Side-chain swaps in a nanobody directed at flagellar protein FliL

The starting design was a nanobody modelled against FliL from Methylococcaceae. Residues are numbered sequentially along each chain, not by an antibody scheme.

Target: MRLSVLLLSFLLMSSWAYANEGSSSGEGGMEYLEITPKITVNLAEPRSYLLVNVQLLAEGPKAVEKLKKHMPAIKHELIMLLSGRSTDSIQTMEQREALRKETAAAIKKTLEHYEDSDGFRDAFFSEFLINY

Starting nanobody: QVQLVESGGGLVQAGGSLRLSCAASGSISDISQMGWYRQAPGKQREVVATSGYTGRIYYADSVKGRFTISRDNDKNTVDLQMNNLKPEDTADYYCRADQVSDDLQITEYWGQGTQVTVSS

This is the structural model for those sequences.
Amino acid sequence: MRLSVLLLSFLLMSSWAYANEGSSSGEGGMEYLEITPKITVNLAEPRSYLLVNVQLLAEGPKAVEKLKKHMPAIKHELIMLLSGRSTDSIQTMEQREALRKETAAAIKKTLEHYEDSDGFRDAFFSEFLINY
Amino acid sequence: QVQLVESGGGLVQAGGSLRLSCAASGSISDISQMGWYRQAPGKQREVVATSGYTGRIYYADSVKGRFTISRDNDKNTVDLQMNNLKPEDTADYYCRADQVSDDLQITEYWGQGTQVTVSS
Repeated sequence: MRLSVLLLSFLLMSSWAYANEGSSSGEGGMEYLEITPKITVNLAEPRSYLLVNVQLLAEGPKAVEKLKKHMPAIKHELIMLLSGRSTDSIQTMEQREALRKETAAAIKKTLEHYEDSDGFRDAFFSEFLINY
Repeated sequence: QVQLVESGGGLVQAGGSLRLSCAASGSISDISQMGWYRQAPGKQREVVATSGYTGRIYYADSVKGRFTISRDNDKNTVDLQMNNLKPEDTADYYCRADQVSDDLQITEYWGQGTQVTVSS
């Protein structure tokens, strides 16, 4: 019963905060947008590549529409950013977290160039495969 | 189409220095990486150094502290300064550039190579 009470309290606080933010702007909640197809880039070592599945976190349907609008530019920027890295530079969780932060920052800068960054929140790797 | 022209190879005494240069020409927009690779007789081609478009640099362990890569994105050139050369650095050296098309396809371009021979 104690866990259930904490869960209900958390859900009620989340609903209250969510409703307050959404009602004034008319915007929806948080959504993930998957970049498709998965991004494949060459690594520094010959015949090596990186395959990633990128999830974009956006707040509201307008932000999702802007991400879809700029998807070609976002994909291009990610290919430029991720290409040519050494396999040794993307092995550890710390290295991959740094790369994730660079990825999110690059997407935000791309959207800012078009003045369409409102509502973009973050990017995540849902798949990260190094082929040697 | 991208064309890569290498220069700077030659014969040098151990402990000497060489500077390799590579210039990209043709349709040269959106080069995501440039780098130097080498292949010694009977061996597989290996990475020596790379430079990403954002300035990220990688060196193979065998050349760290001796070789320096530099990239000029405005000229689409990549140079390799090779100091304290050793006989084991003897190889054909190749320039590589990867280009990203509007269709988001990546094409690898390679130069013809320049021979570096380090005599003992």

The nanobody's CDR1 and CDR3 lay against a target helix bearing H76, I79 and M80, and CDR2 reached the following loop, G84 to S86. CDR3 and the framework also met a strand and loop spanning target V41 to P46. All structures and binding effects described here were computed, not measured. Each trial modified the best design so far, called the template. Swaps always refer to nanobody residues.

Trial 1, Y58A, removed a CDR2 ring that rested on target S86. The variant was predicted to underperform the template by a wide margin. Alanine scarcely reached S86, suggesting that the ring supplied useful packing.

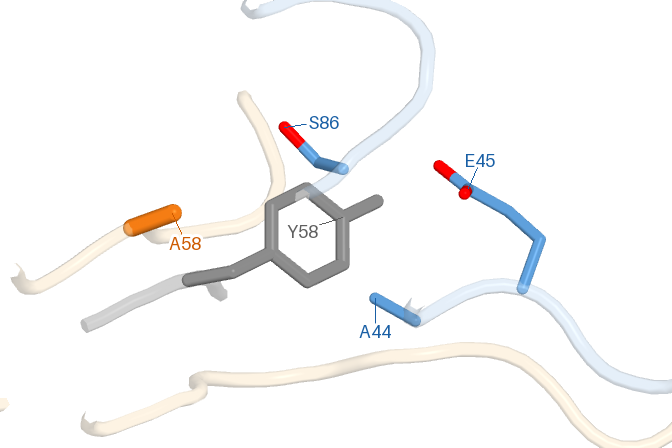
Y58A near target A44, E45 and S86, with the old side chain gray, the new one orange and target residues blue. Each close-up shows one of several predicted models, with close polar atoms joined by dashes; only those that persist from model to model count as bonds in the text.

Trial 2, S32F, replaced a CDR1 serine lying against target M80. This variant likely ranked far below the template as a binder. Phenylalanine touched target M80 and S83, but nanobody V100 lost target I79 and framework contacts with target E45 and P46 disappeared. The bulk may have unseated the nanobody.

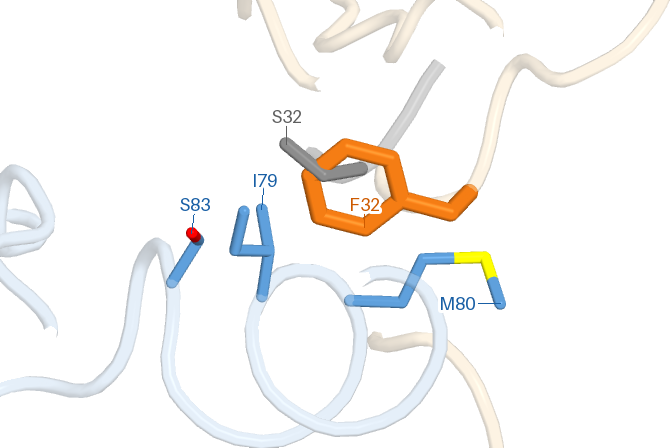
S32F beside target I79, M80 and S83.

Trial 3, I31M, changed a CDR1 residue that only grazed target M80. The nanobody appeared to bind more tightly in the model, and this variant became the template. Methionine was equally peripheral, but nanobody Q33 gained a hydrogen bond to the target N42 backbone, and nanobody Q44 one to target R47. Any benefit was probably indirect, perhaps through the set of the loop.

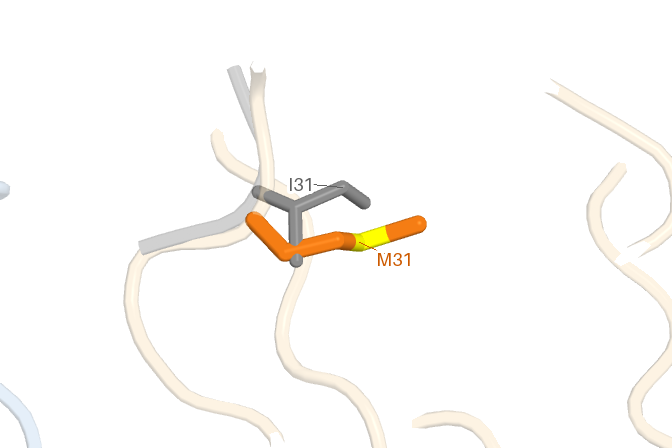
I31M, with no target residue close enough to draw.

Trial 4, Q33N, shortened a CDR1 side chain that touched target G84 and hydrogen-bonded to the backbone of target N42 and L43. The complex was predicted to form less readily. Asparagine kept G84 but lost those bonds, while nanobody R96 gained bonds to the target L43 and A44 backbone. This mixed exchange did not clearly explain the decline.

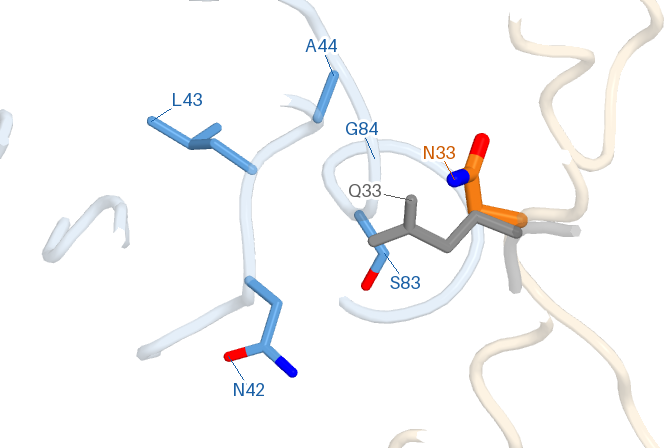
Q33N among target N42, L43, A44, S83 and G84.

Trial 5, V100S, altered a CDR3 valine nestled against target I79 and M80. The model expected binding to fall sharply. Serine merely brushed target H76, and nanobody I106 lost target V41. A small polar group was presumably a poor cover for this hydrophobic patch.

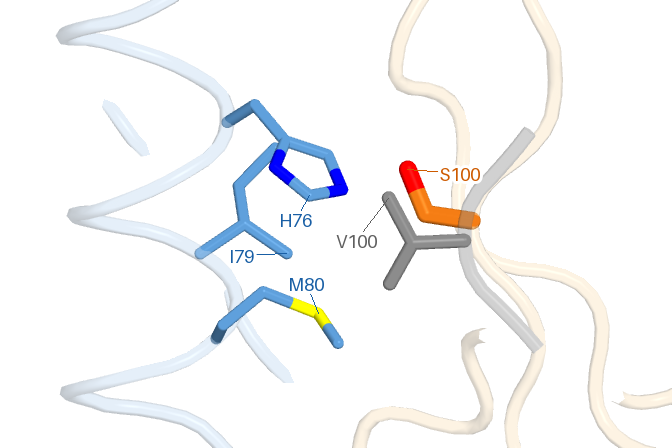
V100S facing target H76, I79 and M80.

Trial 6 paired S32T, against target M80, with R96K, at a CDR3 position loosely approaching target N42, L43 and A44. The pair's predicted standing was far below the template's. Threonine added contact with target S83, lysine only skimmed L43, and nanobody Q33 lost its bond to N42. Either crowding at position 32 or loss of arginine's hydrogen-bonding group could have been responsible.

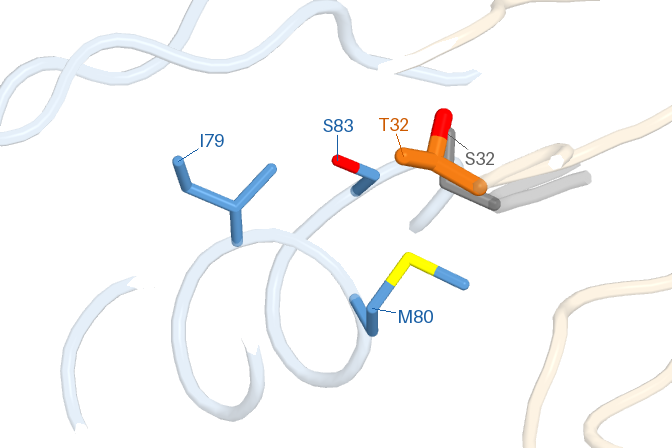
S32T beside target I79, M80 and S83.

Trial 7 combined R56T and E108S. In CDR2, R56 lay against target R85 despite their like charges, and in CDR3, E108 hydrogen-bonded to target N42. The variant was predicted to underperform the template badly. Both shorter side chains almost lost touch with their partners. Any relief of repulsion was apparently outweighed, though the two swaps' effects could not be separated.

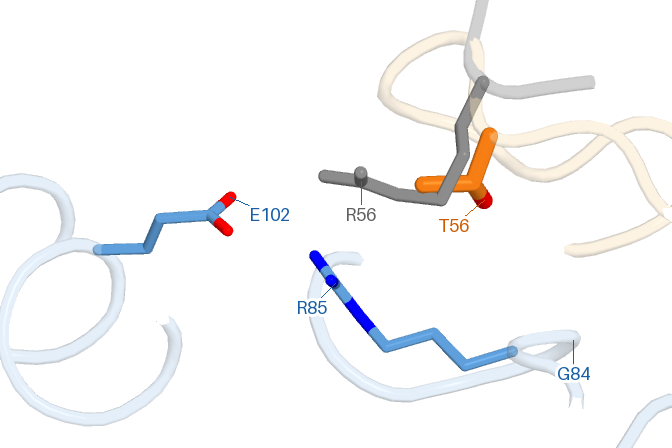
R56T with target G84, R85 and E102.

Trial 8 joined S32A, against target M80, with I106V, where a CDR3 isoleucine contacted target V41 and I79. This design likely ranked alongside the template in binding, and neither swap was kept. Alanine retained M80, whereas valine lost V41 and only grazed target N42 and I79. Both swaps may have been neutral, or their effects may have cancelled.

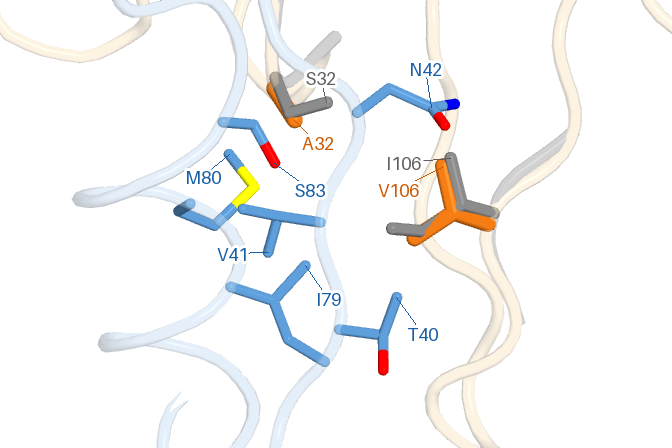
I106V and S32A with target T40, V41, N42, I79, M80 and S83.

Trial 9, S32M, placed a long, flexible side chain where serine met target M80. Modelled binding appeared far weaker. No reliable pose emerged, so contacts could not be assigned, but excess bulk would agree with the phenylalanine result.

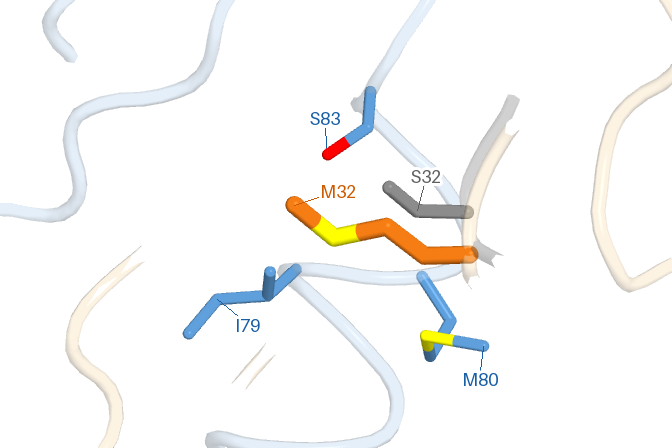
S32M near target I79, M80 and S83.

Trial 10 combined D30N, at a CDR1 position now only skirting target M80, with Y53F, at a CDR2 ring resting on that same methionine. The complex was expected to form about as readily as before, and the template stayed. Contacts were unchanged, suggesting that neither the charge nor the hydroxyl mattered much in this template.

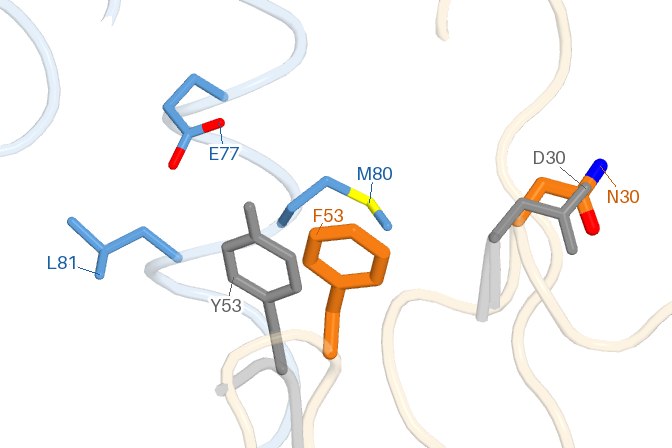
Y53F and D30N with target E77, M80 and L81.

Trial 11, T50Y, enlarged a CDR2 residue that sat against target A44. The model expected a steep drop in binding. The variant could not be placed with confidence, possibly because a ring did not fit between the target loops carrying A44 and G84.

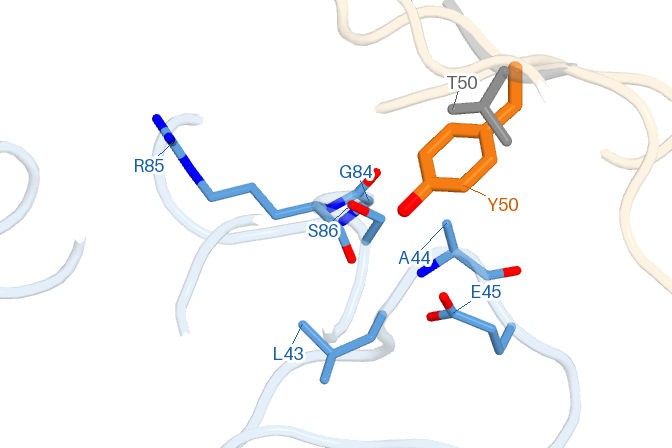
T50Y laid onto the earlier design's pose, with target L43, A44, E45, G84, R85 and S86.

Trial 12, Y58R, exchanged the ring on target S86 for a positively charged chain. Predicted binding stood far below the template's, and again no dependable pose was found. Together with Y58A, this suggested that the site needed the ring's flat surface, which length alone could not replace.

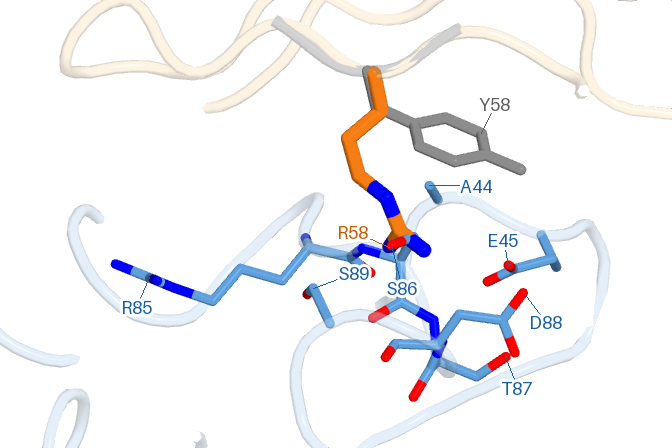
Y58R laid onto the earlier design's pose, with target A44, E45, R85, S86, T87, D88 and S89.

Trial 13 applied S32A alone, removing the hydroxyl beside target M80. The variant was predicted to outperform the template and replaced it. Alanine kept the M80 contact, and its small nonpolar side chain probably suited methionine better. By implication, I106V had offset this gain in trial 8.

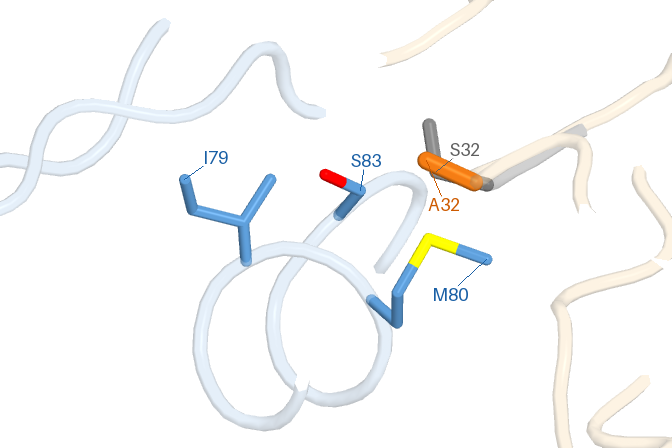
S32A beside target I79, M80 and S83.

Trial 14 paired Q33S, where glutamine lay against target G84, with D98L, where a CDR3 aspartate hydrogen-bonded to target N42. The variant likely ranked above the template as a binder, and both swaps were carried forward. Serine made little contact, while leucine settled against target N42 and S83. Nanobody Y53 gained a hydrogen bond to target E77, and nanobody R96 one to the L43 backbone, although nanobody V47 and T50 lost target A44. The smaller serine may have left room for leucine, but neither swap was tested alone.

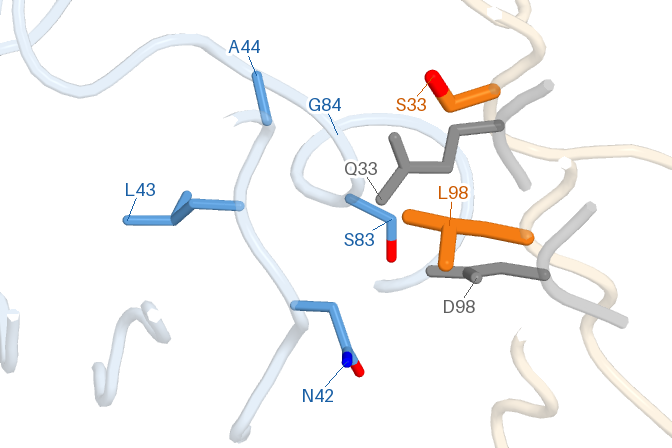
Q33S and D98L among target N42, L43, A44, S83 and G84.

Trial 15, A32V, enlarged the alanine against target M80. The nanobody appeared to bind less tightly in the model, so alanine was retained. Valine reached target S83, but nanobody L98 lost S83 and nanobody V100 lost M80. Even modest added bulk seemed to displace neighbouring contacts.

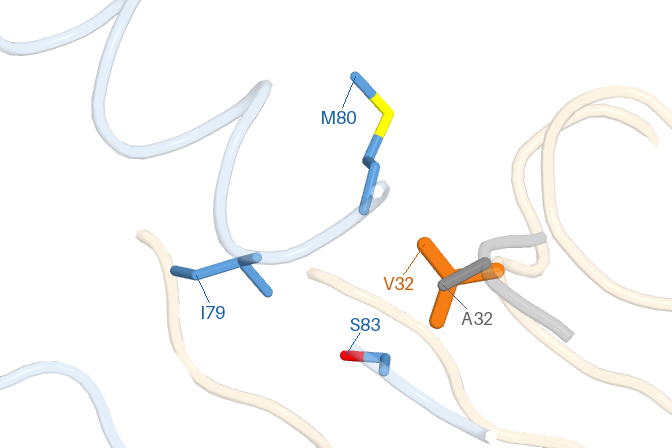
A32V beside target I79, M80 and S83.

The best design was that of trial 14, carrying I31M, S32A, Q33S and D98L. It was predicted to bind far better than the starting nanobody, with a confidently modelled interface.

Final nanobody: QVQLVESGGGLVQAGGSLRLSCAASGSISDMASMGWYRQAPGKQREVVATSGYTGRIYYADSVKGRFTISRDNDKNTVDLQMNNLKPEDTADYYCRALQVSDDLQITEYWGQGTQVTVSS

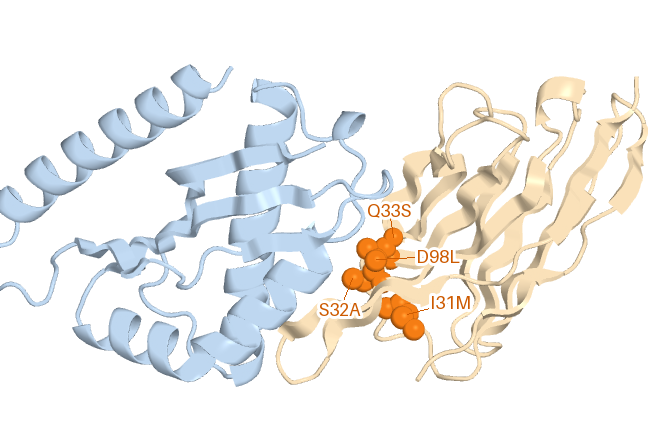
The whole final complex, with the target pale blue, the nanobody pale orange and side chains differing from the start as orange spheres.

Overall, the predictions favored nonpolar cover of the target helix around I79 and M80, supplied by nanobody A32, Y53, V100 and L104, with the full-length I106 bridging target I79 and V41. They also favored tyrosine at nanobody position 58 against target S86, methionine at 31, and serine at 33 together with leucine at 98. Polar anchoring came from nanobody Y37 and R96 to the target backbone at L43 and A44, and from Y53 to target E77. The predictions disfavored anything larger than serine at position 32, a large ring at 50, asparagine at 33, serine at 100, loss of the ring at 58, and shortening R56 and E108 together.